Client: The target is a CBS domain protein from Erysipelothrix, with this sequence: MTTLNNINSKHLNEAPYTSIAFLLKPKGLIGYITNTASVRQALEKMRFHGYTAMPVITEDGQFYGTINEGDFLWYLIHEQITDMKDVEEVYLKDIMRHSWNPPVTIDVDLTYVLERILDQNFVPVVDDRNKFMGIITRKSVLMYYQDMNR

The starting minibinder is: MAERFKKALEKLIQLPELSGGNEGSPEMPVDRQGFRLLLQLNKSKDPAEKEEIMRKFVELVEAVN

This is the structural model for those sequences.
């Protein structure tokens, strides 16, 4: 079966390009939030999008970290918070874990990305100045393999 | 096999969104096992080995309720 999609199938006899650039879901197509946002604002945005984890950036666009539902849950439990009014003055920079979902640059190998998505739903992508470019998701990877087997 | 593999990929693409994407579970979800097989597939250079990995992937995904 031959699939003629816009970009990835111009050359029928060649393997699809394996650069992670083709896997990238750009910043403009995803939900993210700044590290100066409150816990309440972050929770509302995550619920609105149905996200279990979300990228966090600085106001000047650098990747700050990834926050997940567990980060909120454990914070609320430790602080014994049952009312969302109690977190209106608590900000993401005050509660976030770092380093659990480190970013990659656009030039890393597909094999490394595959190893990362074993443990993480998505991998954040940055440029050489740590500016956030977007993410690679498990879905992105599956769709890549689906296109290869057309 | 290629058609079964393609259908299995499609089913797995939809699975995390239907289940709510539970990554906090201590048990390995089926999609992680599927990604381990894809990693093995990417590393393999032997067509017979690739076919076996694809078969395992199909069986794994088709077993999901």
């Amino acid at each position: 079966m031959t699939t003629l999609n816009n970009i990835n199938s111009k050359h029928l006899n060649e393997a699809p390009y394996t650069s992670i650039a083709f896997l990238l879901k750009p910043k403009g197509l995803i939900g993210y939030i700044t590290n100066t946002a409150s816990v309440r604002q972050a929770l509302e945005k995550m619920r609105f999008h149905g996200y279990t984890a979300m990228p966090v950036i600085t106001e000047d666009g650098q990747f700050y970290g990834t926050i997940n539902e567990g980060d909120f849950l454990w914070y609320l439990i430790h602080e014994q918070i049952t009312d969302m009014k109690d977190v209106e003055e608590v900000y993401l920079k005050d509660i976030m874990r770092h380093s659990w979902n480190p970013p990659v640059t656009i030039d890393v190998d597909l094999t490394y990305v595959l190893e990362r998505i074993l443990d993480q739903n998505f991998v954040p992508v940055v440029d050489d100045r740590n500016k956030f470019m977007g993410i690679i998701t498990r879905k992105s990877v599956l769709m890549y393999y689906q296109d290869m087997n057309r | 096999m290629a058609e079964r593999f393609k259908k299995a990929l499609e089913k797995l693409i939809q699975l995390p969104e239907l289940s709510g994407g539970n990554e906090g579970s201590p048990e390995m979800p089926v999609d992680r096992q599927g990604f381990r097989l894809l990693l093995q597939l990417n590393k393999s250079k032997d067509p017979a080995e690739k076919e076996e990995i694809m078969r395992k992937f199909v069986e794994l995904v088709e077993a999901v309720n």

Where does it sit?

Consultant: Mainly against the target's helical stretches L110 to D119 and R138 to N149. Every structure and outcome here is computed, and none is measured. Each trial is compared with the template, the best design so far.

Client: Binder L9 touches target L142, Y145 and Q146, while binder M54 grazes target N149. With L9->N and M54->Q, would the complex be more or less stable?

Consultant: Far less stable, by prediction, with no reliable pose. A polar group at a hydrophobic contact makes position 9 the likelier cause, though neither mutation is isolated.

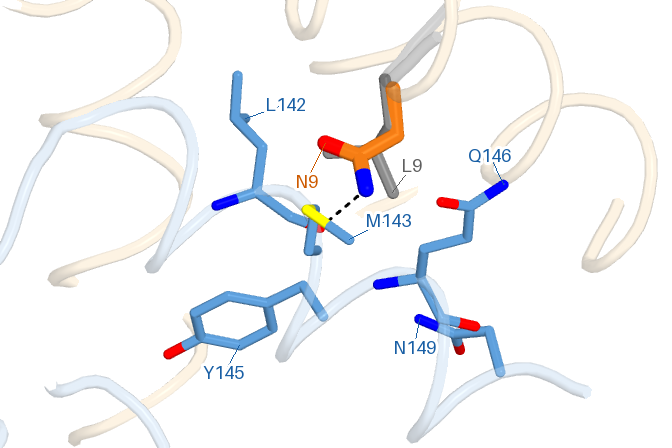
L9->N, with the old side chain gray, the new one orange, and target L142, Y145, Q146 and their neighbours blue. These views use one predicted model apiece and draw its polar contacts as dashes; the discussion ignores those that don't recur across predictions.

Client: Binder L39 touches target T111, L114 and E115. How does L39->W, paired with L9->K beside target L142, affect binding strength?

Consultant: Predicted strength falls sharply, and no convincing pose emerges. A buried charge, an oversized ring or both could be responsible.

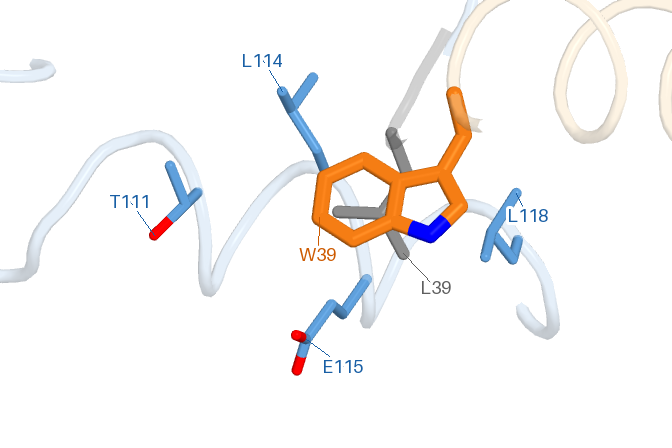
L39->W with target T111, L114, E115 and L118.

Client: Binder E17 has no consistent target contact. Might E17->K bind more poorly?

Consultant: No, similar binding is expected. Lysine finds no partner either, which probably explains the tolerance.

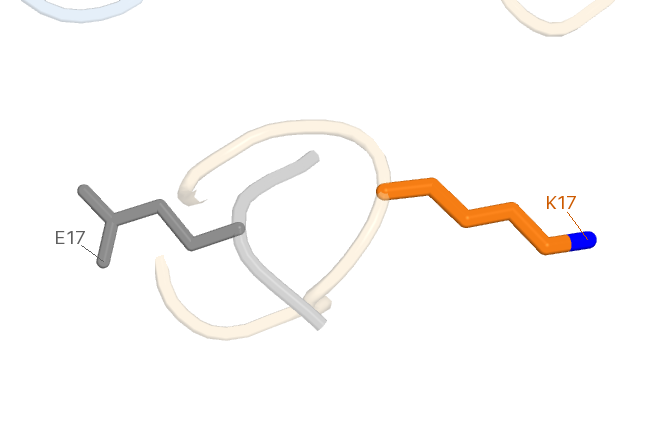
E17->K, with the old binder overlaid on the new pose and no target residue close enough to draw.

Client: Binder K6 rests against target Q146. Will K6->R engage the target more strongly?

Consultant: Yes, in the prediction, and it joins the template. Arginine lies against target R150. Both are positive, so any benefit presumably comes from its broader contact surface.

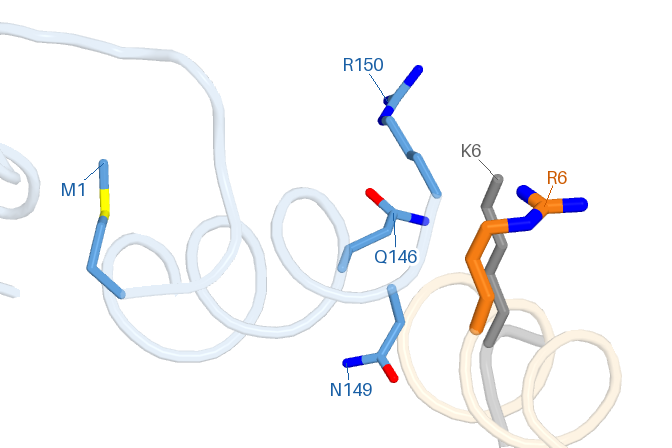
K6->R with target Q146, N149 and R150.

Client: Binder L9 touches target L142, Y145 and Q146, while binder P16 has no regular partner. Would a variant with L9->V and P16->V beat the template?

Consultant: Most likely, the predictions say, and both carry forward. The pose shifts: V9 touches target L142 and Q146, V16 reaches L142, and binder E17 forms a salt bridge with target K139. Removing proline may steady the first helix, or the smaller residue at 9 may seat better, but their effects cannot be separated.

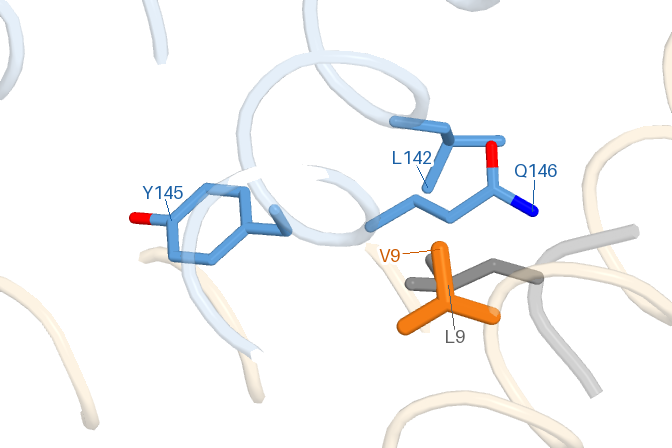
L9->V with target L142, Y145 and Q146.

Client: Binder R32 hydrogen-bonds to the target's L118 backbone and pairs with its D119. Does R32->K make the association less stable?

Consultant: No, modelled stability is about the same, so R32 stays. Lysine loses the hydrogen bond but keeps the salt bridge, suggesting that bond is dispensable.

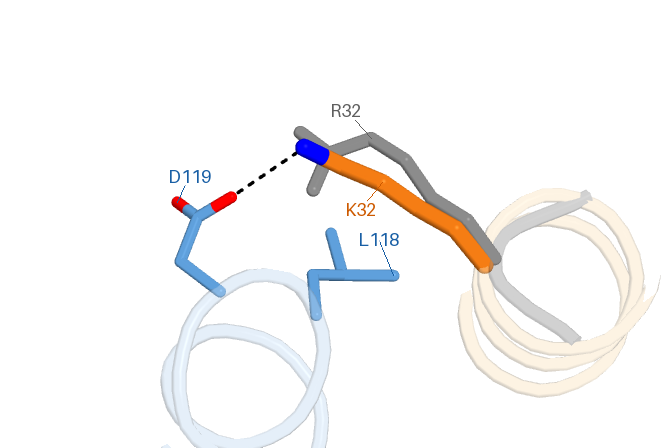
R32->K with target L118 and D119.

Client: Binder D31 now only brushes target R138. Would D31->I make the complex more or less stable?

Consultant: More stable, as computed, so it enters the template. Isoleucine also only brushes R138, leaving the gain unexplained locally. Elsewhere, binder F5 meets target Y145, binder V16 meets target R138, and the binder's G21 backbone hydrogen-bonds to target T52, while binder E27 loses a salt bridge to R138. The benefit may be indirect.

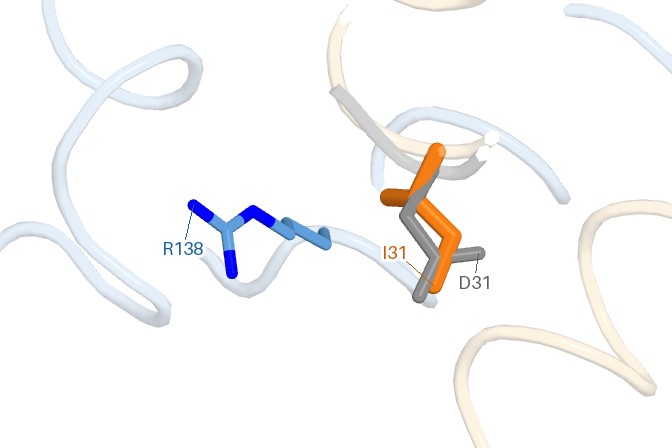
D31->I with target R138.

Client: Binder R36 touches target L118, and binder N42 touches target L110 and L114 and hydrogen-bonds to T111. What do R36->K and N42->Q do to binding strength?

Consultant: Predicted strength is essentially unaffected, and the template stands. K36 keeps the L118 contact. Q42 keeps its neighbours but hydrogen-bonds to target Y145 instead, and binder F5 loses its contact with that tyrosine. These conservative swaps seem to give a comparable fit.

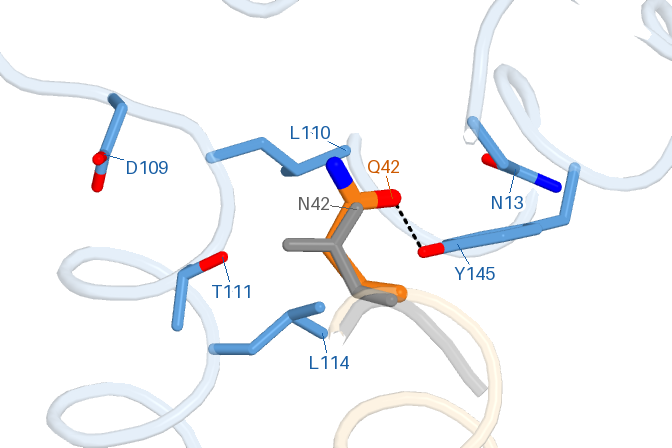
N42->Q with target L110, T111, L114 and Y145.

Client: Binder E17 now has its salt bridge to target K139. Might E17->Y bind more poorly?

Consultant: No, binding is predicted to be similar, and E17 stays. Tyrosine makes no lasting contact, so the bridge probably adds little, as is common for exposed charge pairs.

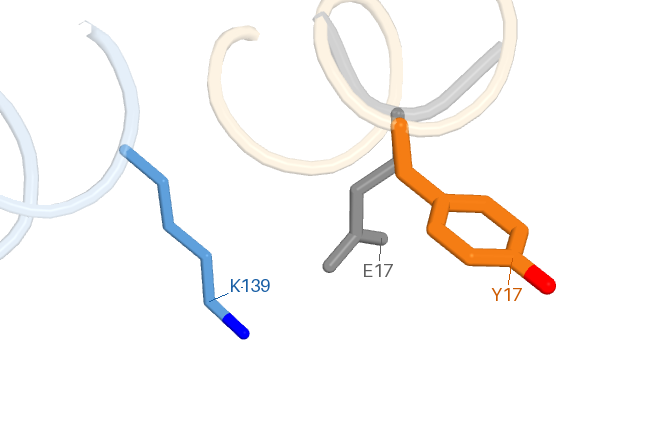
E17->Y with target K139.

Client: Binder A2 just reaches target N149. Will A2->S let the binder engage more strongly?

Consultant: No, about as strongly in the model, so it is not kept. Serine skims target N149 and R150, apparently too lightly to matter.

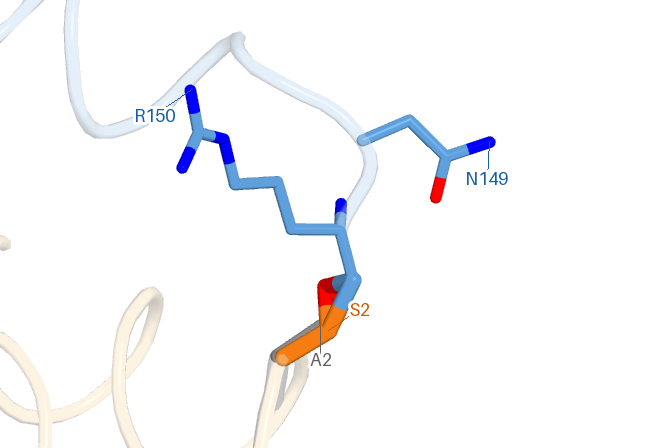
A2->S with target N149 and R150.

Client: Binder R32 still bonds to the target's L118 backbone, now near the like charge of target R138, and binder L38 rests on target Y145. Would R32->Y with L38->W beat the template?

Consultant: Probably not; it is predicted to fall far short, without a dependable pose. Either aromatic ring might crowd the interface, but this pair cannot show which.

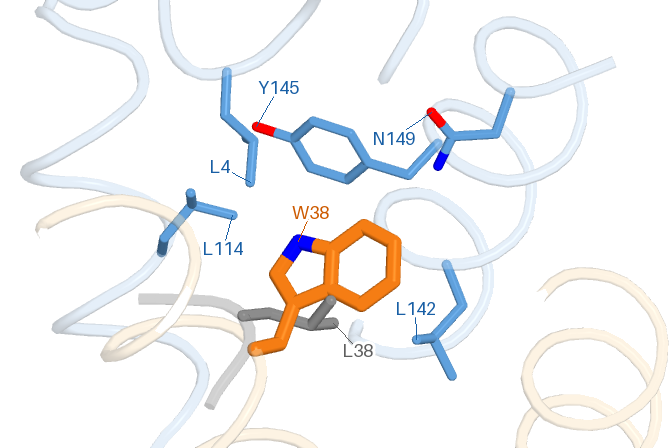
L38->W with target L114, L142, Y145 and N149.

Client: Back at binder A2 and its faint contact with target N149, does A2->K destabilize the association?

Consultant: No, computed stability is about the same, and alanine stays. Lysine only grazes N149, again suggesting a peripheral position, and binder F5 loses target Y145 at no evident cost.

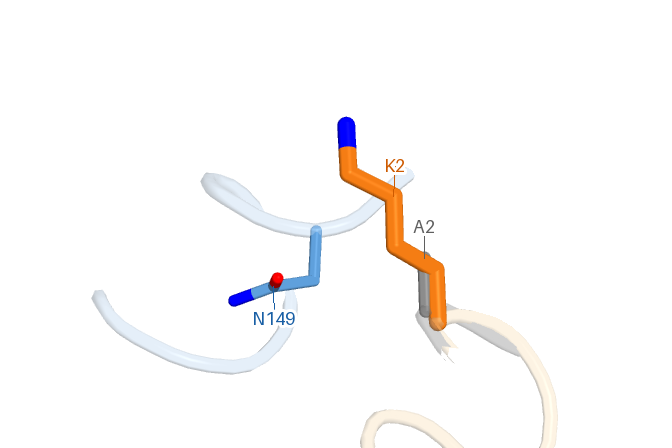
A2->K with target N149.

Client: Binder L12 touches target L142, and binder R32 bonds to the target's L118 backbone. With L12->A and R32->K, is the complex more or less stable?

Consultant: About equally stable, by prediction, so neither is adopted. A12 still touches L142, while K32 loses the bond and remains near target R138. The binder's G21 backbone switches from target T52 to N121, and binder F5 leaves target Y145. Position 12 apparently does not need leucine's full bulk.

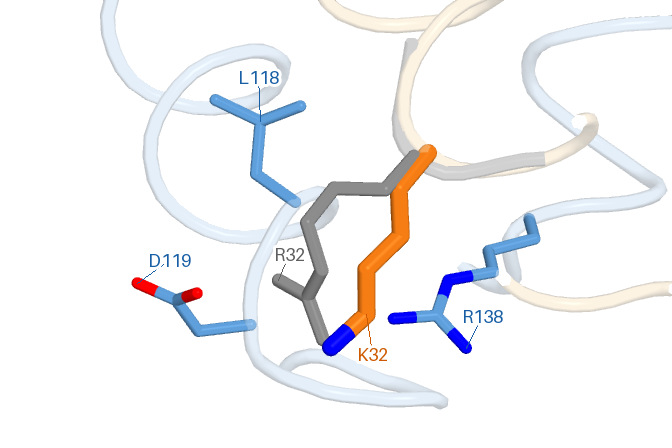
R32->K with target L118, D119 and R138.

Client: Binder E23 forms a salt bridge with target R138. What is the impact of E23->W together with L12->D, at that contact with target L142?

Consultant: Predicted binding strength drops steeply, and the binder has no trustworthy placement. Aspartate, unlike alanine, would put a charge against a hydrophobic residue, while tryptophan adds bulk and removes a charge pair. Either could be the cause.

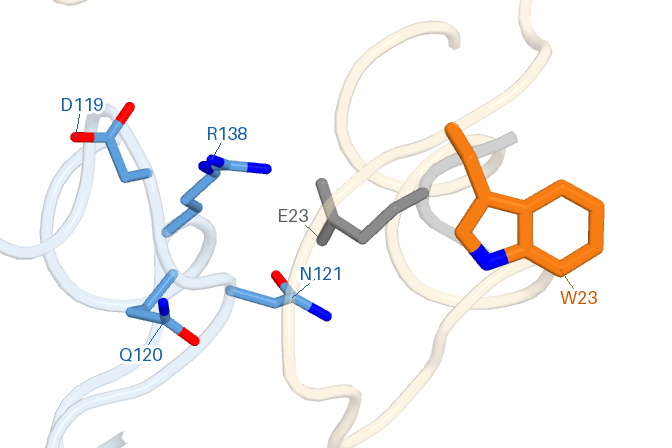
E23->W with target D119, Q120, N121 and R138.

Client: Binder E10 lightly brushes target Q146. Should we expect E10->L to bind more poorly?

Consultant: No, similar binding is expected, and the template is unchanged. Leucine makes fuller contact with Q146, but binder F5 loses target Y145. Covering a polar side chain with leucine probably earns little.

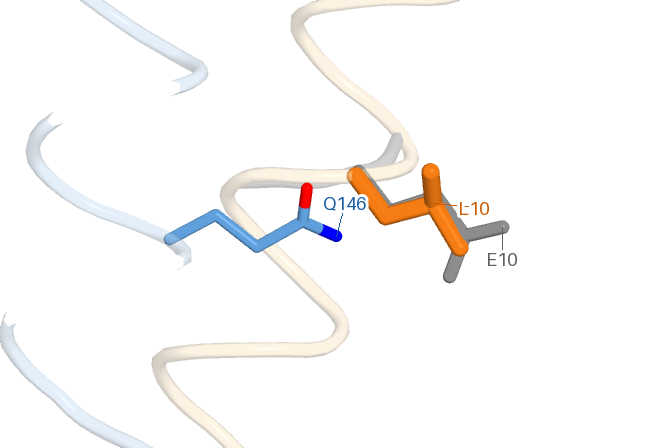
E10->L with target Q146.

Client: Binder G21, in the loop, hydrogen-bonds through its backbone to target T52. Will G21->S engage the target more strongly?

Consultant: No, the prediction is about level, so glycine stays. Serine keeps that bond and adds one to target N121, which may merely replace a bond to water.

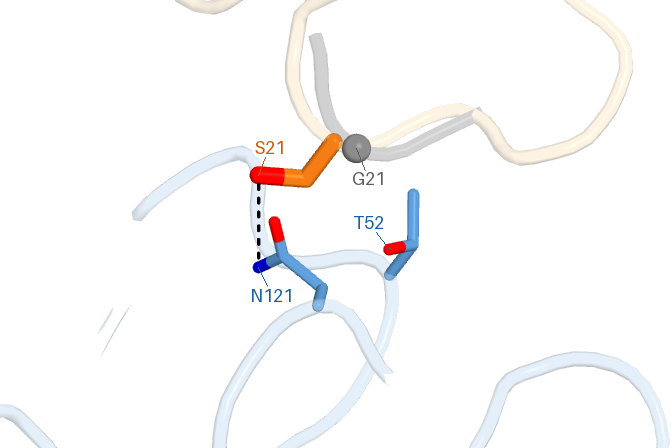
G21->S with target T52 and N121.

Client: Which design comes out best overall?

Consultant: The one carrying K6->R, L9->V, P16->V and D31->I, predicted to bind far better than the start, with a confidently modelled interface: MAERFRKAVEKLIQLVELSGGNEGSPEMPVIRQGFRLLLQLNKSKDPAEKEEIMRKFVELVEAVN

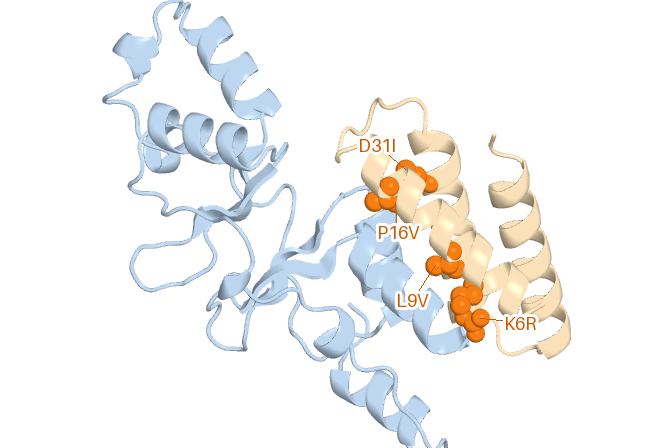
The final complex, with the target pale blue, the binder pale orange, and side chains that differ from the start as orange spheres.

Client: So what does this target want from a binder?

Consultant: The predictions favor a hydrophobic centre, with binder V9, L12, I13 and F35 around target L142, binder F5 and L38 on target Y145, and binder F35 and L39 against target L114. They also favor arginine at binder position 6, isoleucine at 31, and valines at 9 and 16 taken together.

Polar contacts surround that centre: binder E17, E23, N42 and K43 meet target K139, R138, T111 and E115, respectively. Binder position 17 is permissive, and 32, 36 and 42 accept conservative swaps, while extra contacts at 10 and 21 bring no predicted gain.

The predictions argue against polar or charged residues at 9, an acid at 12, and large aromatics at 23, 32, 38 and 39. Each of those warnings comes from paired mutations, so none is established on its own.